# Side-chain swaps in a minibinder against SigW

The target was the ECF RNA polymerase sigma factor SigW from Myxococcota.

Target sequence: MLAMRDPLARWVRKAVAGDRRAFTRLYRELQPLVARYVARRVDSAADAEELVADVFRRVVEHLADFDPARGSVRAWALRIARNAVIDHYRTRKSAVALEVIADGLRETTGPLDHMIADERTAWVRALVAECPTETRQLLAMRYGDGLRHAEIAELLGLRESAVRKRISRAVRELRARSRMLEDEQKAEVSHAL

Starting binder: MKKFFKKLFKDLSPEEKKFAKKFLKKFLKKSKKKGKSSKTKALFVLMLKNHFQRLKKRREKKK

The predicted pose of the binder on its target:
Amino acid sequence: MLAMRDPLARWVRKAVAGDRRAFTRLYRELQPLVARYVARRVDSAADAEELVADVFRRVVEHLADFDPARGSVRAWALRIARNAVIDHYRTRKSAVALEVIADGLRETTGPLDHMIADERTAWVRALVAECPTETRQLLAMRYGDGLRHAEIAELLGLRESAVRKRISRAVRELRARSRMLEDEQKAEVSHAL
Amino acid sequence: MKKFFKKLFKDLSPEEKKFAKKFLKKFLKKSKKKGKSSKTKALFVLMLKNHFQRLKKRREKKK
Repeated sequence: MLAMRDPLARWVRKAVAGDRRAFTRLYRELQPLVARYVARRVDSAADAEELVADVFRRVVEHLADFDPARGSVRAWALRIARNAVIDHYRTRKSAVALEVIADGLRETTGPLDHMIADERTAWVRALVAECPTETRQLLAMRYGDGLRHAEIAELLGLRESAVRKRISRAVRELRARSRMLEDEQKAEVSHAL
Repeated sequence: MKKFFKKLFKDLSPEEKKFAKKFLKKFLKKSKKKGKSSKTKALFVLMLKNHFQRLKKRREKKK
């Protein structure tokens, strides 16, 4: 019954057997995930596009090696993407902090960014930056990379319940601090309806 | 270049051909091992076709 929980695993099996439509379905499902992951970790759109293609070359080369007992196709593809990003910086002879690979190069857009101007974006990012490194990684994976709790757990080797609890606590604390900063901002700025 | 890849290059722009040749070289270079299976080669061609089709759609959306 393993194929019933991850429909992408069934499509991997079919694609390995030569089913071209199964591979196209895989590509359509994985491409946005990989592109989002890579775009947050490289500094030019041209480099990001090239690196995404490189990830999918590796996916094709290792498709038959995928093992559904070890995890989901989405987590597997993201491990390939992570390795491609690491290789990208190693090839350029760039020193890169582990936090950049985990968290991304660019400041992560917070969940509230689209509600208010750039100033609010800045202080939400500052609050996230004050979190412990492990908490920042969880938030970046959940909200920056768009991963589900189960996928984060697979990538980090944690229990899903532990990931869920840590993220919930972090969000609650950020919301409480965000309310304090919003109260200060309202005192400074007149509000019109 | 083998017949298998010739159809891929037929309709590509000069820039797309340069890109495709680069990735084909990487794909084939990995082999002191046995050559890649015909199924793996077909998937590689399909991957590149999907890649270029997506880029084409993005350019059309931006015009």

All structures and effects on binding were computed by a model, not measured.

## Phe27→Tyr

Phe27→Tyr, in binder helix 2, was predicted to weaken binding. Phenylalanine had rested against target Arg57 and Glu61, whereas tyrosine kept only Arg57, and binder Phe23 and Lys26 also lost contacts. The added hydroxyl may have unsettled the fit of this helix.

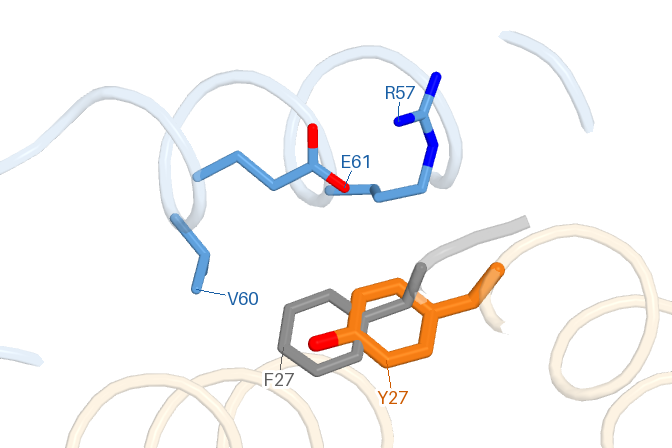
Phe27→Tyr near target Arg57, Val60 and Glu61, with the old side chain gray, the new one orange and target residues blue. The close-ups each come from a single predicted structure, whose polar contacts are dashed; the text follows the consensus of the predictions, so the two can differ.

## Phe44→Tyr and His51→Gly

With Phe44→Tyr and His51→Gly in helix 3, the binder was far less likely to bind, by the model. Phe44 had lain against target Arg57, and His51 had grazed Tyr27, Glu49 and Ala53. The variant could not be placed reliably. Either a poorly accommodated hydroxyl or glycine's tendency to loosen helices could have been responsible.

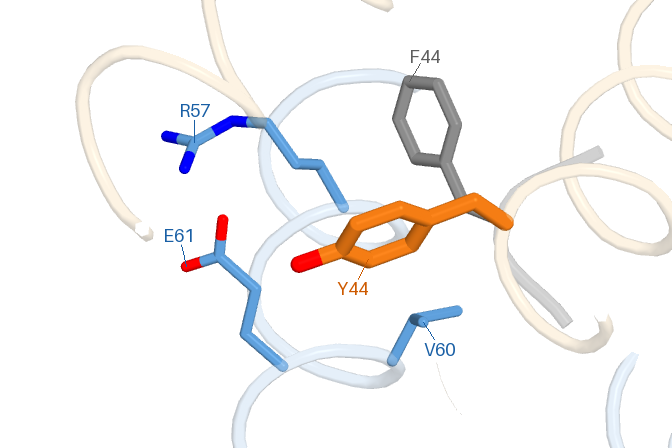
Phe44→Tyr with target Arg57, Val60 and Glu61, the variant overlaid on the earlier pose.

## Phe19→Asn

Predicted affinity was lower after Phe19→Asn in helix 2. The ring had covered target Glu50 and Ala53, but asparagine found no lasting partner, and binder Lys26 and Phe27 lost contacts further along the helix. Asparagine was probably too short to reach the target from here.

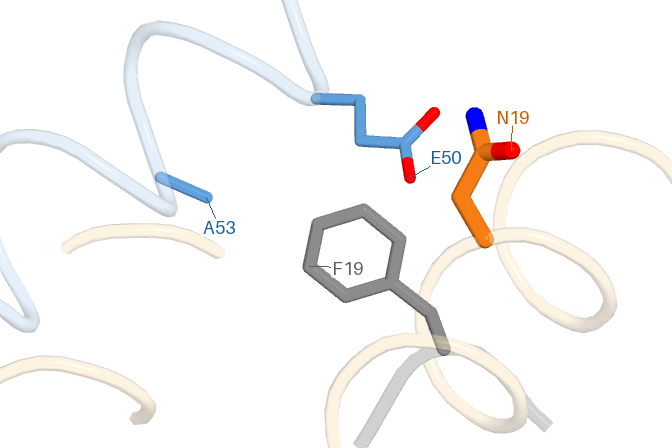
Phe19→Asn beside target Glu50 and Ala53.

## Lys26→Gln and Leu43→Asn

Combining Lys26→Gln in helix 2 with Leu43→Asn in helix 3 made the modelled interaction weaker. Gln26 traded a salt bridge with target Asp54 for a hydrogen bond to Arg57. Asn43 stayed against target Phe23 and Val60 and hydrogen-bonded to the Ala15 backbone. The new bonds may not have repaid the lost charge pair or the placement of an amide on a hydrophobic patch.

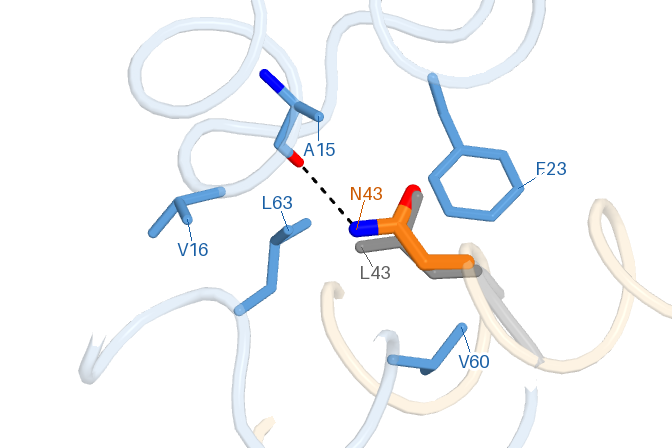
Leu43→Asn among target Ala15, Val16, Phe23, Val60 and Leu63.

## Lys22→Arg and Ala42→Asp

The variant carrying Lys22→Arg in helix 2 and Ala42→Asp in helix 3 was predicted to bind worse. Arginine preserved the salt bridge to target Glu50. Ala42 had brushed target Arg20, but aspartate formed no stable contact despite its complementary charge. Aspartate's low helix propensity might have contributed, although the swaps were not separated.

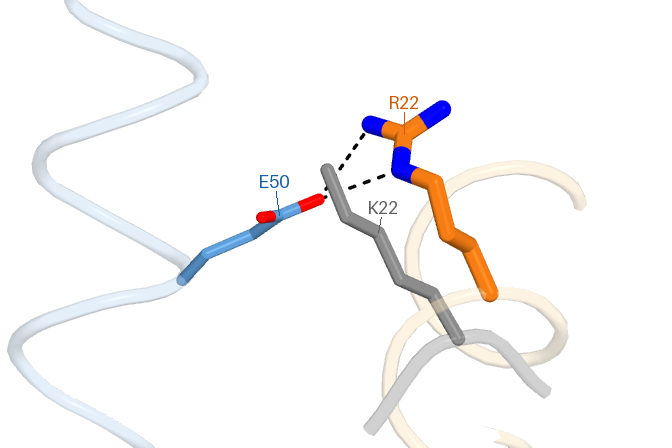
Lys22→Arg with target Glu50, the old binder overlaid on the new pose.

## Leu46→Ile

Leu46→Ile, in helix 3, lowered predicted affinity. Both isomers sat against target Arg20 and Phe23, so the contacts did not explain the difference. Isoleucine branches closer to the backbone, which may have suited this helical position less well.

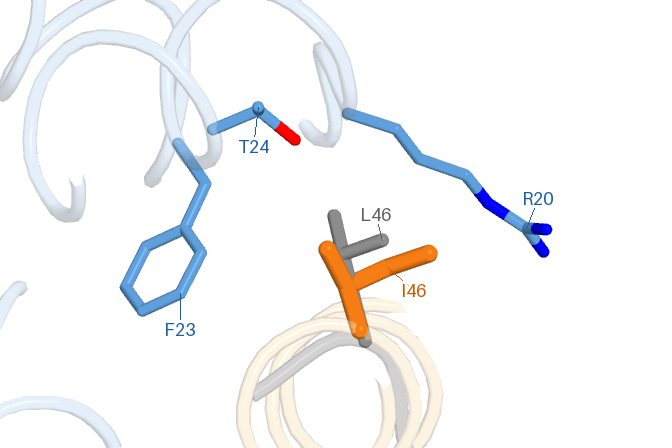
Leu46→Ile beside target Arg20, Phe23 and Thr24.

## Phe23→Gln

After Phe23→Gln in binder helix 2, the modelled interaction got stronger. The ring had lain across target Glu50, Ala53 and Asp54. Glutamine kept the Ala53 contact and hydrogen-bonded to Asp54 and Arg57, while binder Phe19 gained a contact with Glu49. An amide both donates and accepts hydrogen bonds, which probably suited these oppositely charged neighbours. This variant became the parent sequence.

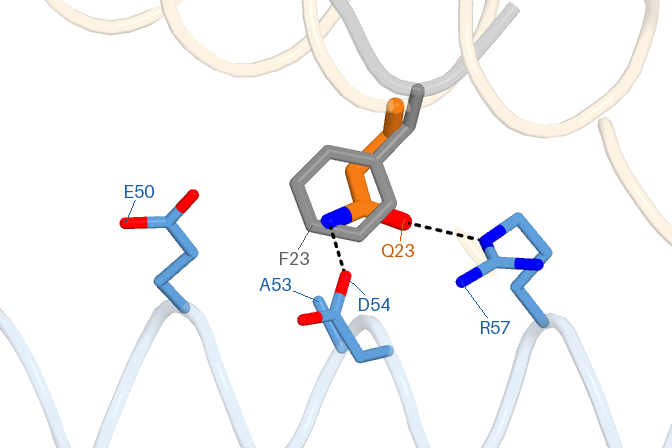
Phe23→Gln in the binder, with target Glu50, Ala53, Asp54 and Arg57.

## Lys26→Arg and Leu46→Pro

Together, Lys26→Arg in helix 2 and Leu46→Pro in helix 3 were predicted to weaken binding greatly. In the new parent sequence, Lys26 had formed salt bridges with target Glu50 and Asp54, which arginine only skimmed. Pro46 remained against target Arg20 and Phe23, but proline lacks a backbone amide hydrogen and may have distorted the helix. Either change could have caused the decline.

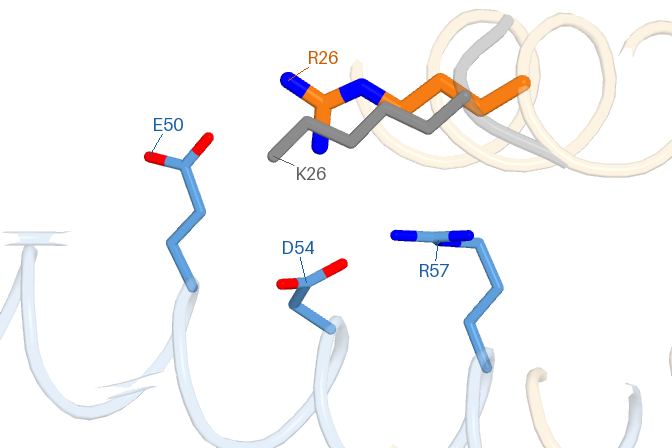
Lys26→Arg near target Glu50, Asp54 and Arg57.

## Lys18→Arg

Lys18→Arg, in helix 2, left predicted affinity essentially unchanged. Neither side chain engaged the target consistently, so this conservative swap presumably had little to affect. The parent sequence was retained.

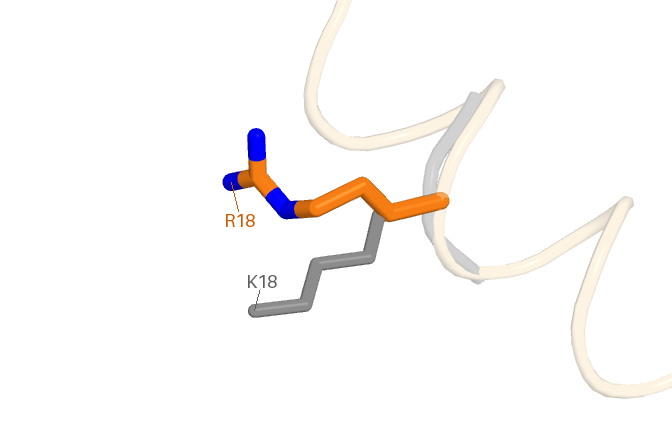
Lys18→Arg, with no target residue near enough to be drawn.

## Leu46→Glu

The Leu46→Glu variant, altered in helix 3, was predicted to bind about as well as the parent sequence and was not adopted. Glutamate maintained the contacts with target Arg20 and Phe23 and added a hydrogen bond to Thr24. Like leucine, and unlike isoleucine or proline, it favors helices strongly, so shape and backbone preference may have mattered more here than hydrophobicity.

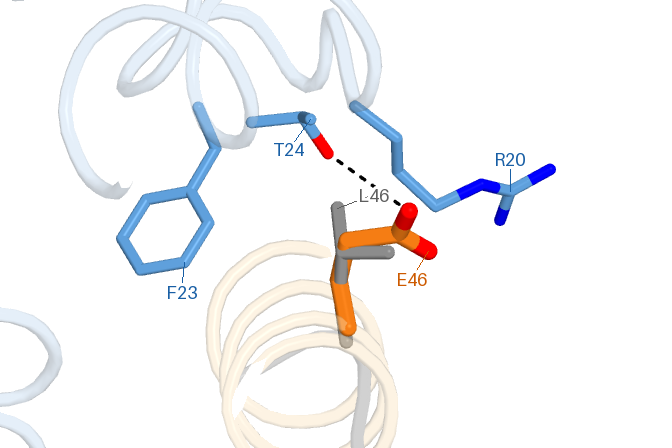
Leu46→Glu with target Arg20, Phe23 and Thr24.

## Arg54→Gln

Arg54→Gln in helix 3 made no appreciable difference to the modelled interaction and was not kept. Glutamine still touched target Gln31 but lacked the hydrogen bond that arginine had made to it, suggesting that this bond contributed little.

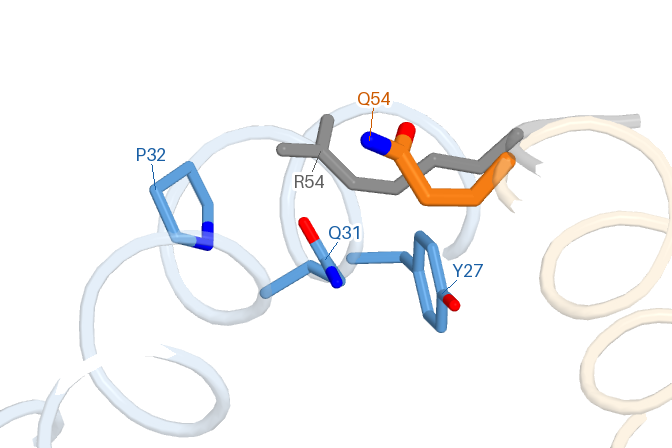
Arg54→Gln near target Tyr27, Gln31 and Pro32.

## Lys26→Gln and Met47→Ile

Predicted affinity was far lower with Lys26→Gln in helix 2 and Met47→Ile in helix 3. Met47 had nestled among target Phe23, Phe56, Arg57 and Val60, and the variant had no dependable binding geometry. Rigid, branched isoleucine may not have reached where flexible methionine did. Removing the charge that paired Lys26 with target Glu50 and Asp54 could also have contributed.

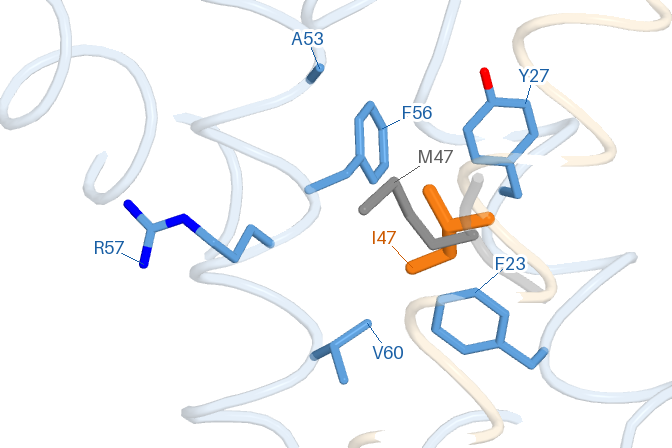
Met47→Ile among target Phe23, Tyr27, Ala53, Phe56, Arg57 and Val60.

## Lys26→Asn and Leu43→Asp

Lys26→Asn in helix 2, paired with Leu43→Asp in helix 3, made the binder much less likely to bind, by the model. No trustworthy arrangement of the complex emerged. Asparagine could not replace the lysine's salt bridges, and aspartate put a charge where leucine had met target Phe23 and Val60. Both were plausible liabilities.

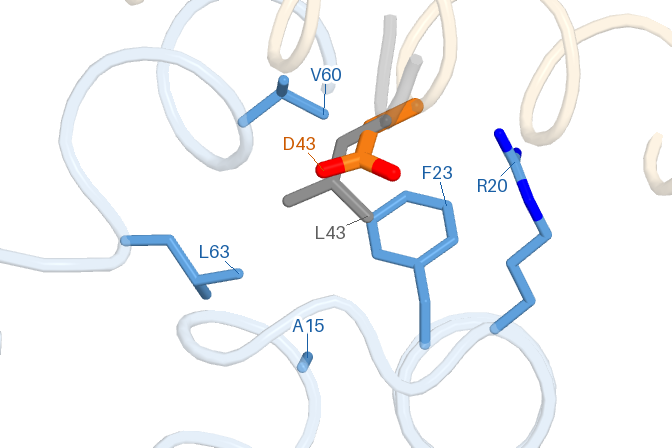
Leu43→Asp with target Ala15, Arg20, Phe23, Val60 and Leu63.

## Asn50→Ile

With Asn50→Ile in helix 3, predicted affinity stayed about level. Asparagine had touched target Tyr27, and isoleucine extended this to Phe23 and Thr24. Meanwhile, binder Lys36 lost its salt bridge to target Glu61, possibly offsetting the broader hydrophobic contact. The swap was not carried forward.

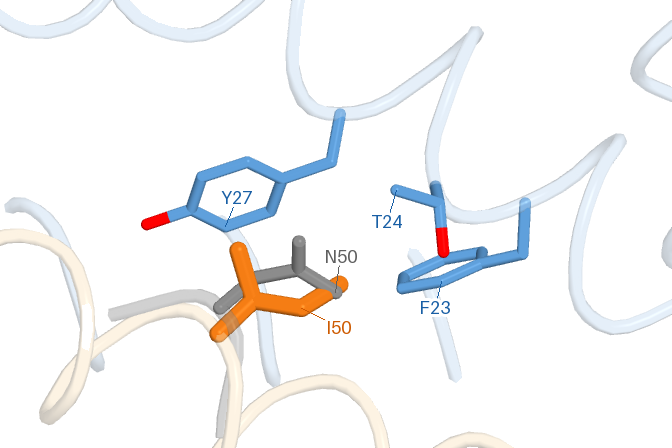
Asn50→Ile beside target Phe23, Thr24 and Tyr27.

## Lys22→Gln and Leu55→Phe

Introducing Lys22→Gln in helix 2 and Leu55→Phe in helix 3 left the modelled interaction about as strong as before. Gln22 gave up the salt bridge to target Glu50, while Phe55 leaned on Glu49 as leucine had. Either both positions were tolerant or the effects cancelled, and neither swap was kept.

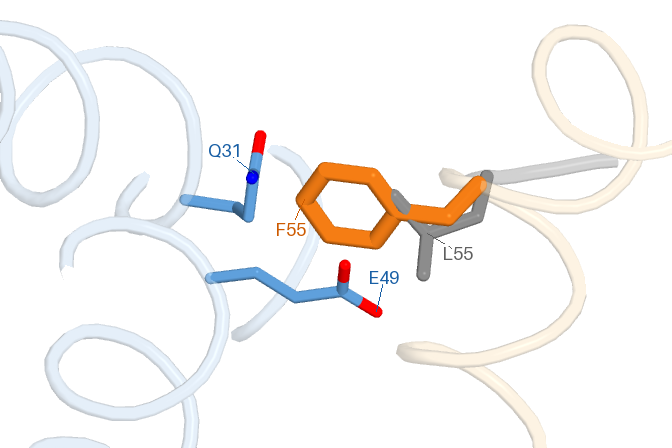
Leu55→Phe near target Gln31 and Glu49.

## Phe19→Lys and Lys36→Leu

Phe19→Lys in helix 2, with Lys36→Leu in the following loop, was predicted to strengthen binding. Lys19 replaced the ring's contacts with target Glu49, Glu50 and Ala53 by a salt bridge to Glu49, offering the reach and charge that asparagine had lacked. Leu36 lost the salt bridge to target Glu61, but binder Lys34 gained one with Asp65. Binder Thr40 and Leu43 picked up target Val60 and Ala15, respectively, although Gln23 lost its hydrogen bond to Asp54. The gain could not be assigned to either swap alone, and both entered the parent sequence.

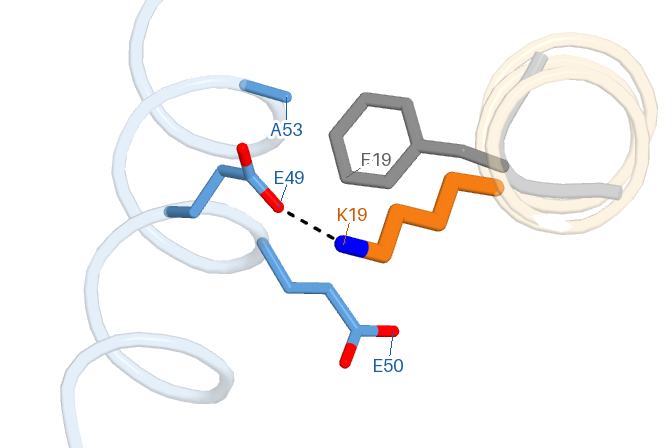
Phe19→Lys with target Glu49, Glu50 and Ala53.

## Gln23→Thr and Leu46→Phe

A variant with Gln23→Thr in helix 2 and Leu46→Phe in helix 3 was predicted to bind far worse. The shorter threonine touched target Ala53 and Arg57 but lacked glutamine's hydrogen bond to Arg57. Phe46 kept leucine's partners, target Arg20 and Phe23, while binder Lys34, Lys39 and Leu43 lost interactions. The missing bond, the bulkier ring or both may have disturbed the fit.

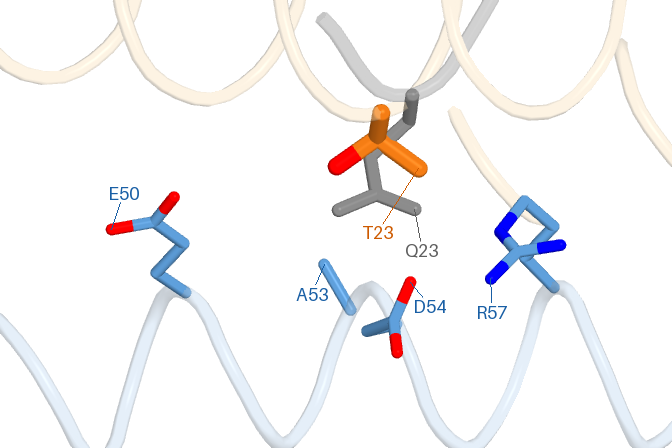
Gln23→Thr beside target Glu50, Ala53, Asp54 and Arg57.

## Lys39→Arg

Lys39→Arg in helix 3 had little effect on predicted affinity and was not retained. Arginine stayed against target Ala17 but lost lysine's hydrogen bond to its backbone. New polar links, from binder Gln23 to target Asp54 and from binder Arg58 to target Glu49, may have compensated.

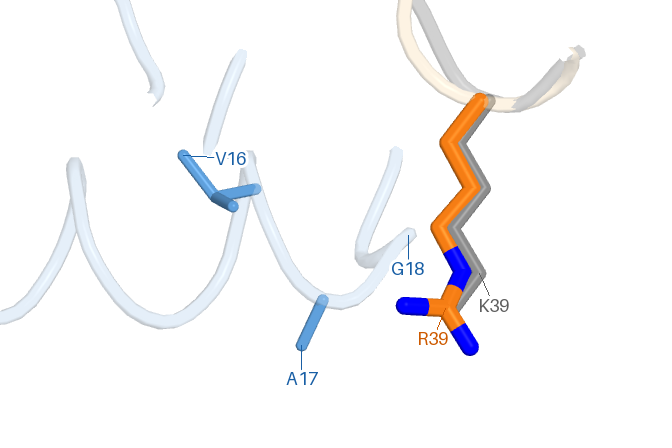
Lys39→Arg near target Val16, Ala17 and Gly18.

## Final design and target preferences

The best design carried Phe19→Lys, Phe23→Gln and Lys36→Leu. It was predicted to bind far better than the starting binder, with a confidently modelled interface.

Final binder: MKKFFKKLFKDLSPEEKKKAKKQLKKFLKKSKKKGLSSKTKALFVLMLKNHFQRLKKRREKKK

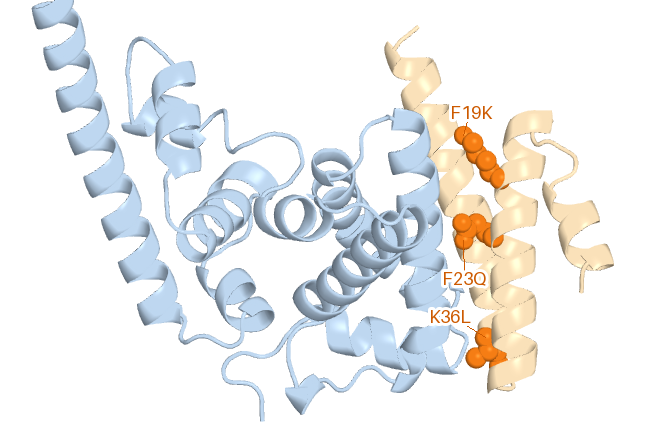
The final complex, with the target pale blue, the binder pale orange and side chains that differ from the start shown as orange spheres.

The predictions favored long polar and basic side chains on helix 2, facing the target's charged stretch from Glu49 to Asp65. Binder Gln23, hydrogen-bonded to target Arg57, had the clearest support, because its swap was made alone. Lysines at binder positions 19, 22, 26 and 34 paired with target Glu49, Glu50, Asp54 and Asp65, respectively, although Lys22 appeared dispensable. Every variant replacing Lys26 was predicted to bind worse, but each also carried another swap. At position 27, against target Arg57 and Glu61, the model preferred phenylalanine to tyrosine.

On helix 3, the predictions favored keeping hydrophobic Leu43 and Met47 at the target patch around Phe23, Phe56 and Val60, and Phe44 against Arg57, though this evidence also came from paired swaps. Position 46 accepted leucine or glutamate, while positions 18, 39, 50 and 54 tolerated the swaps tried.

The model disfavored asparagine at position 19 and isoleucine at 46. With less certainty, it argued against short polar residues at 23, 26 and 43, isoleucine at 47, phenylalanine at 46, and proline or glycine within helix 3.